# Side-chain changes in an antibody Fv against lumazine synthase

A surface crowded with glutamate and aspartate is hard to bind, because its carboxylates are well hydrated and a binder must make up for the water it displaces. This site on 6,7-dimethyl-8-ribityllumazine synthase from a Gemmatimonadota bacterium posed that problem, mixing acidic and nonpolar residues across helices and loops.

Target sequence: MVTGQLERSARERLLEAGLGTESITALYVPGAWDLPQAAMTIADTDRYDVIIAIGCVIRGETAHFDYVAGHASDGLGRVALKVGIPIVFGVLTTDDADQAIARADPNGANKGAEFAEAALEMITLYESHGDDQES

Starting Fv sequences: VH: QVQLVQSGAEVKKPGASVKVSCKGSGYTRRLKFVHWVRQAPGQRLEWIGEIDEKPLKTKYNQKFKGRVTLTVDISASTAYMELSSLRSEDTAVYYCARSRNLGWLSIWGQGTLVTVSS VL: DVVMTQSPLSLPVTPGEPASISCRSSQSLVFSRRYDLLNWYLQKPGQSPQLLIYGASNRASGVPDRFSGSGSGTDFTLKISRVEAEDVGVYYCMQAKHYPRTFGQGTKVEIK

Co-folded model of the target and the binder:
Amino acid sequence: MVTGQLERSARERLLEAGLGTESITALYVPGAWDLPQAAMTIADTDRYDVIIAIGCVIRGETAHFDYVAGHASDGLGRVALKVGIPIVFGVLTTDDADQAIARADPNGANKGAEFAEAALEMITLYESHGDDQES
Amino acid sequence: QVQLVQSGAEVKKPGASVKVSCKGSGYTRRLKFVHWVRQAPGQRLEWIGEIDEKPLKTKYNQKFKGRVTLTVDISASTAYMELSSLRSEDTAVYYCARSRNLGWLSIWGQGTLVTVSS
Amino acid sequence: DVVMTQSPLSLPVTPGEPASISCRSSQSLVFSRRYDLLNWYLQKPGQSPQLLIYGASNRASGVPDRFSGSGSGTDFTLKISRVEAEDVGVYYCMQAKHYPRTFGQGTKVEIK
Repeated sequence: MVTGQLERSARERLLEAGLGTESITALYVPGAWDLPQAAMTIADTDRYDVIIAIGCVIRGETAHFDYVAGHASDGLGRVALKVGIPIVFGVLTTDDADQAIARADPNGANKGAEFAEAALEMITLYESHGDDQES
Repeated sequence: QVQLVQSGAEVKKPGASVKVSCKGSGYTRRLKFVHWVRQAPGQRLEWIGEIDEKPLKTKYNQKFKGRVTLTVDISASTAYMELSSLRSEDTAVYYCARSRNLGWLSIWGQGTLVTVSS
Repeated sequence: DVVMTQSPLSLPVTPGEPASISCRSSQSLVFSRRYDLLNWYLQKPGQSPQLLIYGASNRASGVPDRFSGSGSGTDFTLKISRVEAEDVGVYYCMQAKHYPRTFGQGTKVEIK
């Protein structure tokens, strides 16, 4: 539900920037824990220029939240340093579902669009450096 | 060191086809997008289309209505533009140029003059 | 098609003086908060075009700092702070957001 809204907002922002629908691929994983491995595998296909890793981890009464959120954050950071394309951290980590809904709300914080914005800026940064190396 | 080298000038009759090659050299990576741009004498630059080799994807300027075909030979690092049903208005210098995802044409070939006359 | 309109179309200049070229797009070229998909090229006499400015304001590799680009959305400007004899040629703006990609008419800069 929350991740679906994040994805829709991100997709809309990418389309607004001029990307065609054929340039956007969505792949789904069971949960936020799975994002680092999926991102690494997808980046290794050499088919993509940027990955937006979208997820939502809501605090429960156990330490499970800390393990999942920590693994997603640290794991995606390590993947981003190892692969040759940007990885955008699009994982919400919130205390409750209302916070997550508010951050995903397209009429409010609209974080999905912010993740897409970061992707657009990072791909531009990588292209500037790539062109410099080739010339 | 990074260069795009195009095939030589062509003289064609109306109704014929022409195929211009664009070979990349000095790259440590694959060509990303290869664009084709033409310039008729005294006229502005005109974008013909672009091709990405992976995934294979083409975009064409509809002005050419299926007369243009863009292809790439990955193993030879060579892109091709074929323009069919030539008219005298197609007389121009044809350039290839390379970009990555954002479309700025950072490297240009030397141009290929195609002259269409009866 | 997105129409790109340059002004002026002819620009005679005296060496050492500034020059300014305007480019207007019929549609927004905004890509991200920091970048517009508007590029500038110089075609020197008898040569292929060469990239000067990408993303509206970023100088390409090897381009002297006397060249600068500015603007966003639909209105863009290329400036040359002190024109040199080697700057003669035709300047084109190009939009890279919309298909087909389109160029302006060109601005011919020449020494008077």

Residues are numbered sequentially along each chain. All structures and outcomes were computed, and none was confirmed by experiment. Each variant was made from, and compared with, the best design up to that point, called the parent.

## Heavy-chain R100T

Once heavy-chain R100T was made, the binder was predicted to grip the target more loosely than the parent did. This CDR-H3 arginine had rested against target E127. The variant could not be placed reliably, so its contacts were unknown, but a short, neutral threonine plausibly lacked the reach and charge to suit this acidic stretch.

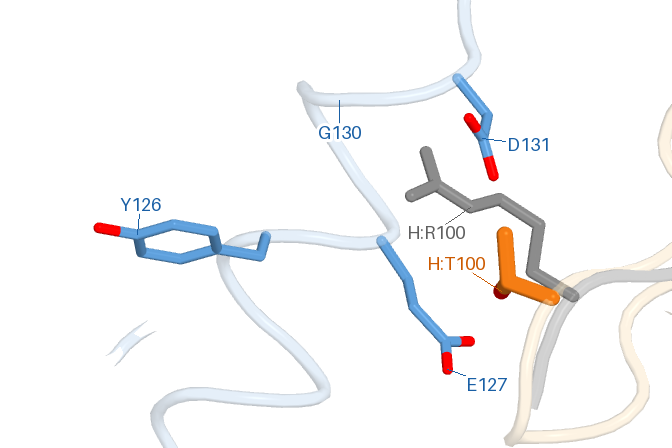
Heavy-chain R100T, with the old side chain in gray, the new one in orange, and target Y126, E127, G130 and D131 in blue. Dashes in these pictures mark polar contacts in a single prediction; the text counts only contacts that most of the models share.

## Light-chain R33A

The light-chain R33A variant was predicted to bind the target worse. In CDR-L1, arginine had formed a salt bridge with target E114 and lain against target E117, with a backbone hydrogen bond to the latter. No dependable binding geometry emerged for alanine. Since alanine can still make backbone bonds, the likely cost was lost side-chain packing or charge.

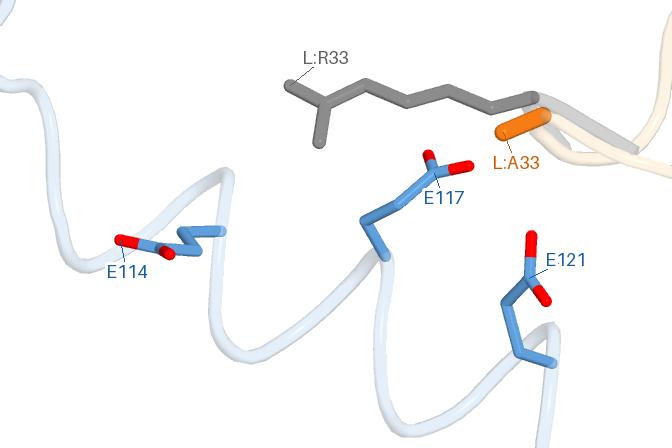
Light-chain R33A beside target E114, E117 and E121.

## Heavy-chain N101Y

With heavy-chain N101Y present, modelled binding appeared diminished. The CDR-H3 asparagine had nestled against target D49 and E127, hydrogen-bonding to both, and had also made a backbone bond to E127. A rigid tyrosine ring may have been too large for that space, although the variant's placement was too uncertain to show it.

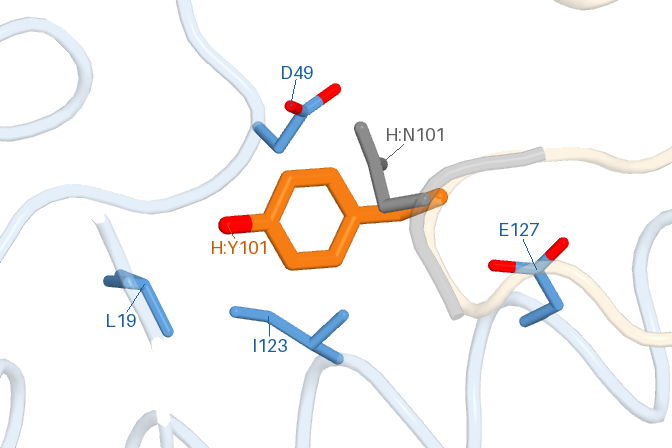
Heavy-chain N101Y among target L19, D49, I123 and E127.

## Heavy-chain K57Y

When the binder carried heavy-chain K57Y, its predicted affinity fell. The CDR-H2 lysine had only grazed target E22 and S23, and the variant gave no trustworthy complex. Direct contacts did not explain the loss, though longer-range attraction to the acidic surface may have mattered.

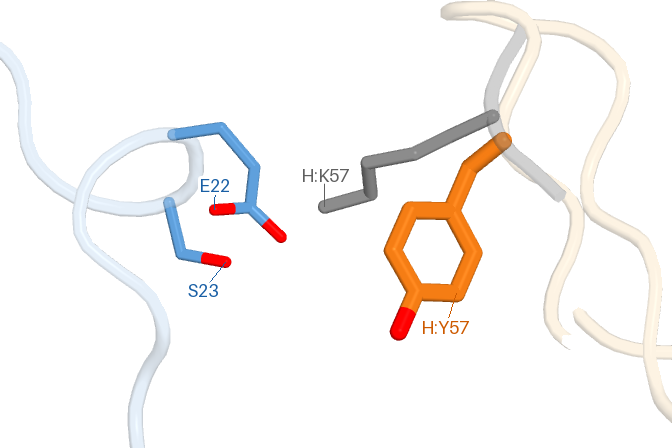
Heavy-chain K57Y near target E22 and S23.

## Light-chain F31Q

Once light-chain F31Q was introduced, the Fv became a weaker binder in the prediction. This CDR-L1 phenylalanine had covered target A17 and L120 and made a backbone hydrogen bond to target R13. The variant had no well-defined position on the target. A polar amide was presumably a poor substitute for a ring on that nonpolar patch.

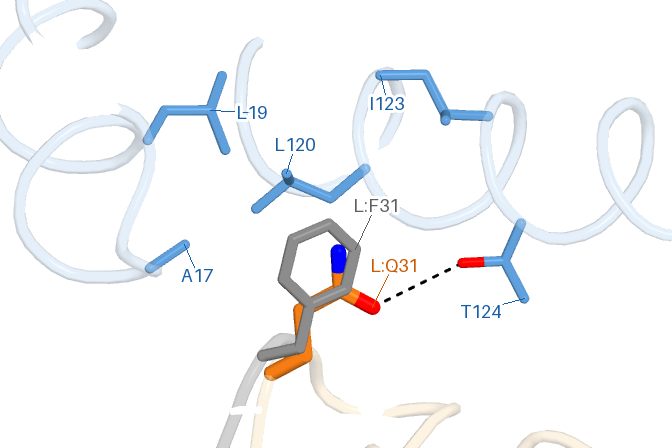
Light-chain F31Q with target A17, L19, L120, I123 and T124.

## Heavy-chain K59F

With heavy-chain K59F made, the binder was expected to hold the target more loosely than the parent did. The CDR-H2 lysine had formed a salt bridge with target E22. Where phenylalanine would sit remained unresolved, but it cannot pair with a carboxylate, which probably accounted for the decline. The starting design remained the parent.

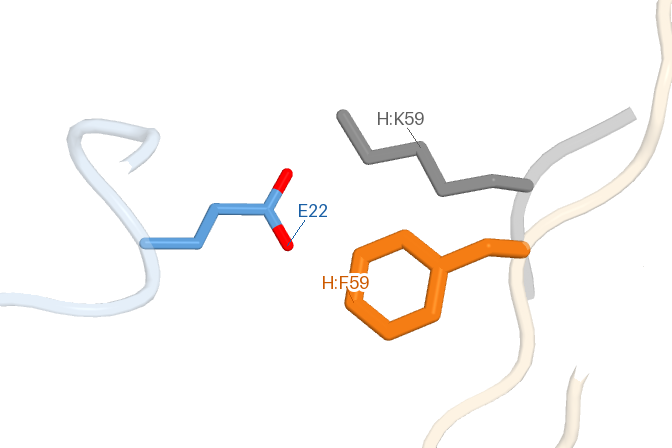
Heavy-chain K59F beside target E22.

## Heavy-chain T28N/N101L with light-chain V30R

The variant combining heavy-chain T28N/N101L with light-chain V30R was predicted to bind better. In CDR-H1, heavy-chain N28 brushed target D132, Q133 and E134, where threonine had made no lasting contact. Heavy-chain L101 gave up asparagine's side-chain hydrogen bonds but kept its packing against target D49 and the backbone bond to target E127. In CDR-L1, light-chain R30 skimmed target A17, as valine had.

Nearby, heavy-chain R100 gained a hydrogen bond to the backbone of target E127. Leucine may have fitted where the larger tyrosine had not, but no single change could be credited. All three were carried forward.

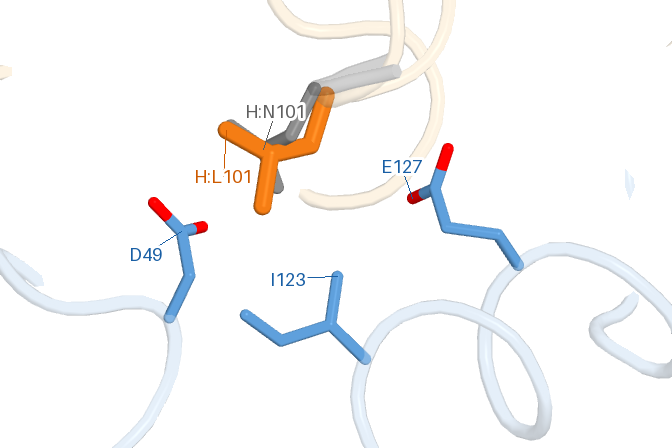
Heavy-chain N101L with target D49, I123 and E127.

## Heavy-chain N28R with light-chain Y35L/K97I

In the presence of heavy-chain N28R and light-chain Y35L/K97I, computed binding appeared greatly diminished. Heavy-chain N28 had only brushed the target's tail, whereas light-chain Y35 in CDR-L1 had leaned on target T124. Light-chain K97 in CDR-L3 had hydrogen-bonded to the backbone of target E16 and packed against target A17 and G18.

No reliable arrangement emerged for the variant. Disturbing the light-chain contacts was a plausible cause, but the changes could not be separated, and none was kept.

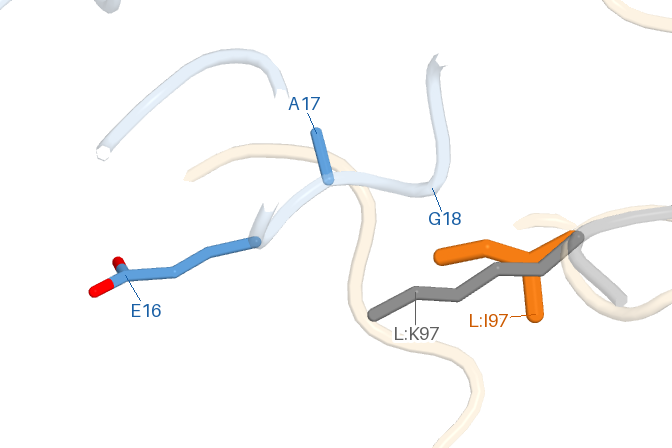
Light-chain K97I beside target E16, A17 and G18.

## Light-chain R34T

When the binder carried light-chain R34T, its predicted affinity rose sharply. The CDR-L1 arginine had made a salt bridge and a backbone hydrogen bond with target E121, while threonine made no consistent contact. Light-chain S32 also lost its packing against target E121, and light-chain R33 lost its salt bridge to target E114.

These losses did not explain the gain. Perhaps the smaller, neutral residue eased crowding or repulsion in an arginine-rich loop. This variant became the parent.

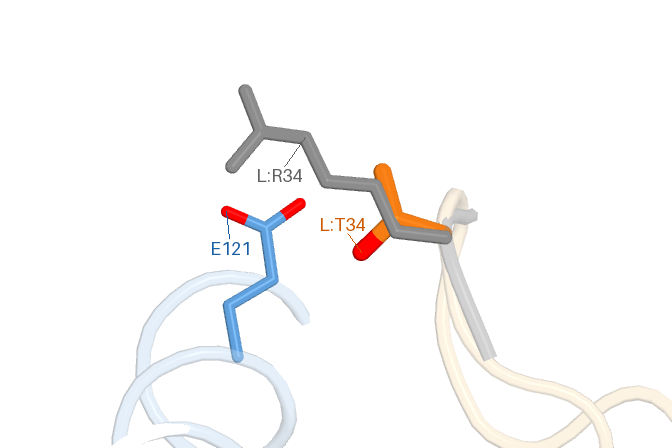
Light-chain R34T near target E121.

## Light-chain S32N

Once light-chain S32N was introduced, the Fv became a weaker predicted binder. Serine in CDR-L1 had sat against target L120, and asparagine instead hydrogen-bonded to that residue's backbone. Salt bridges appeared from heavy-chain K32 to target D49 and from light-chain R33 to target E121, and heavy-chain K54 met target R47. The added contacts did not explain the decline, though serine's compact fit may have been worth more.

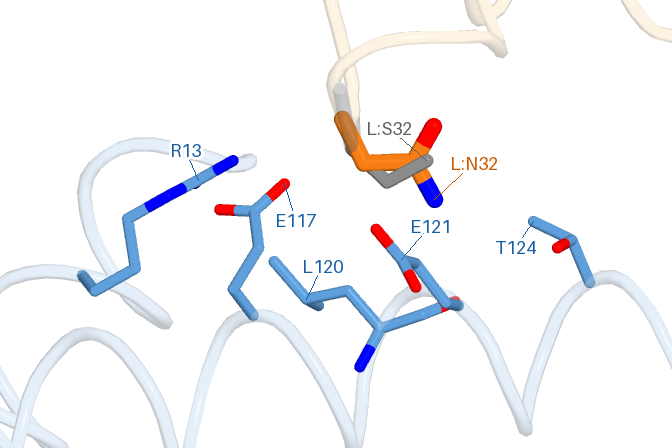
Light-chain S32N among target R13, E117, L120, E121 and T124.

## Light-chain F31I

After light-chain F31I was made, the binder was predicted to grip far more loosely than the parent did. Phenylalanine had by then spanned target A17, L19, L120, I123 and T124, keeping its backbone bond to target R13. The isoleucine variant could not be positioned with confidence. Together with the glutamine result, this suggested that the patch needed a broad, flat ring as well as hydrophobicity.

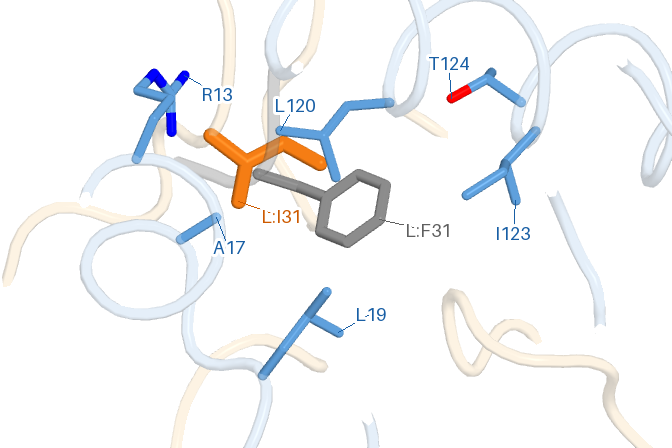
Light-chain F31I with target R13, A17, L19, L120, I123 and T124.

## Heavy-chain K32R

The heavy-chain K32R variant was computed to bind the target better. This CDR-H1 lysine had paired with target D49 in the starting design but had no stable contact in the parent. Arginine restored the salt bridge, probably helped by its longer reach and broad guanidinium group. The change was carried forward.

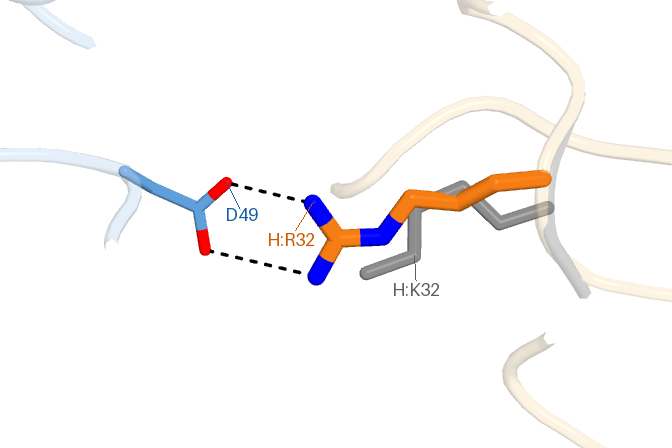
Heavy-chain K32R beside target D49.

## Light-chain Y54F

With light-chain Y54F present, modelled binding appeared essentially unaffected. Both rings at this framework position made only glancing contact with target S128, so the hydroxyl seemed to contribute little. The parent kept its tyrosine.

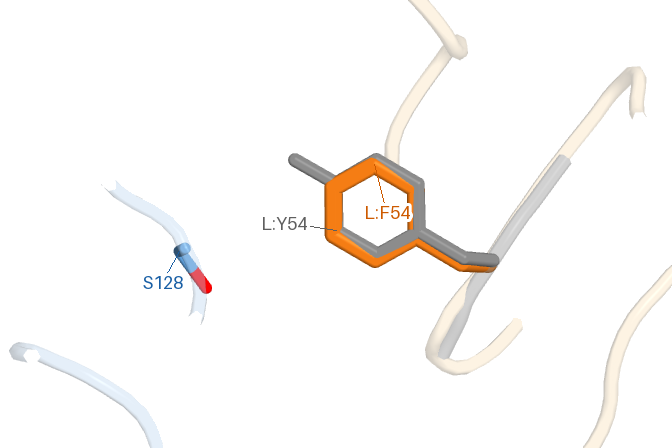
Light-chain Y54F near target S128.

## Heavy-chain W104D with light-chain R33Q/Y54E

When the binder carried heavy-chain W104D and light-chain R33Q/Y54E, its expected affinity fell. Heavy-chain W104 in CDR-H3 had pressed against target E127 and light-chain Y54 had grazed target S128, but neither acidic replacement held a contact. Light-chain Q33 kept arginine's packing and backbone bond at target E117 and added a backbone bond to target E121.

Elsewhere, heavy-chain R30 and R100 gained salt bridges to target E127, and light-chain S32 gained a hydrogen bond to target E121. Heavy-chain L31 lost its packing against target D132, and heavy-chain R100 lost its bond to the backbone of target G130. Lost packing and added negative charge may have outweighed the gains, though no change was tested alone. The parent was retained.

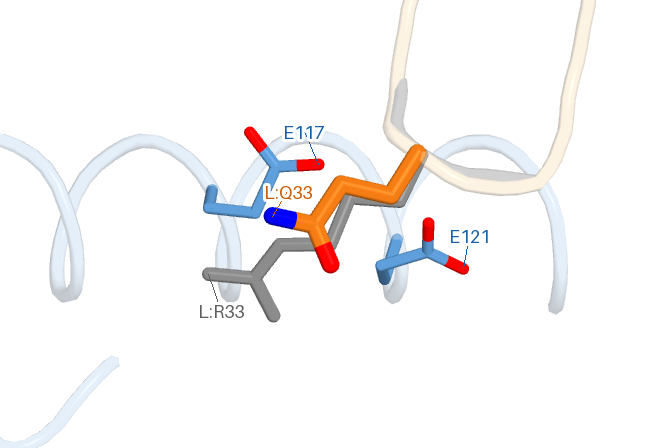
Light-chain R33Q beside target E117 and E121.

## Heavy-chain L102K

Once heavy-chain L102K was introduced, the Fv was predicted to become a much weaker binder. The CDR-H3 leucine had lain against target I123, T124 and E127, with a backbone hydrogen bond to the last. The variant yielded no credible bound structure. Despite the nearby glutamate, lysine probably paid heavily for bringing charge into a spot suited to nonpolar packing.

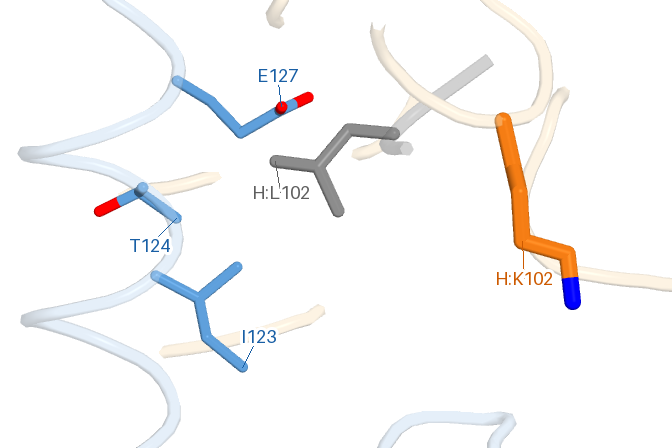
Heavy-chain L102K, laid onto the parent's pose, with target I123, T124 and E127.

## Heavy-chain T28N/K32R/N101L with light-chain V30R/R34T

The best design overall combined these changes. Its predicted binding was far better than that of the starting design, and its interface was modelled with confidence.

Final Fv sequences: VH: QVQLVQSGAEVKKPGASVKVSCKGSGYNRRLRFVHWVRQAPGQRLEWIGEIDEKPLKTKYNQKFKGRVTLTVDISASTAYMELSSLRSEDTAVYYCARSRLLGWLSIWGQGTLVTVSS VL: DVVMTQSPLSLPVTPGEPASISCRSSQSLRFSRTYDLLNWYLQKPGQSPQLLIYGASNRASGVPDRFSGSGSGTDFTLKISRVEAEDVGVYYCMQAKHYPRTFGQGTKVEIK

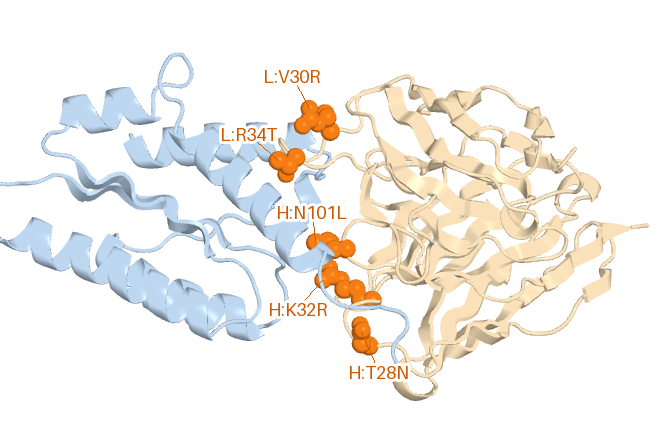
The whole final complex, with the target in pale blue, the binder in pale orange and the side chains that differ from the start as orange spheres.

## What the predictions favored

The predictions favored nonpolar anchors on the target's helices: an aromatic ring at light-chain 31 over target A17, L120, I123 and T124, and leucine at heavy-chain 102. Around these they favored well-placed basic residues, with heavy-chain R32 at target D49, heavy-chain K59 at target E22, heavy-chain R100 at target E127 and D132, and light-chain R33 along target E117. Lysine was also preferred to tyrosine at heavy-chain 57.

Small, neutral side chains suited light-chain 32 and 34. Support for heavy-chain L101 and W104 and for light-chain Y35 and K97 came only from combined changes and was less certain.

The predictions argued against removing the ring at light-chain 31, placing lysine at heavy-chain 102 or tyrosine at heavy-chain 101, and, more tentatively, adding acids opposite this surface. Positive charge was not favored everywhere: one variant shed salt bridges and improved greatly, while another gained them and fared worse.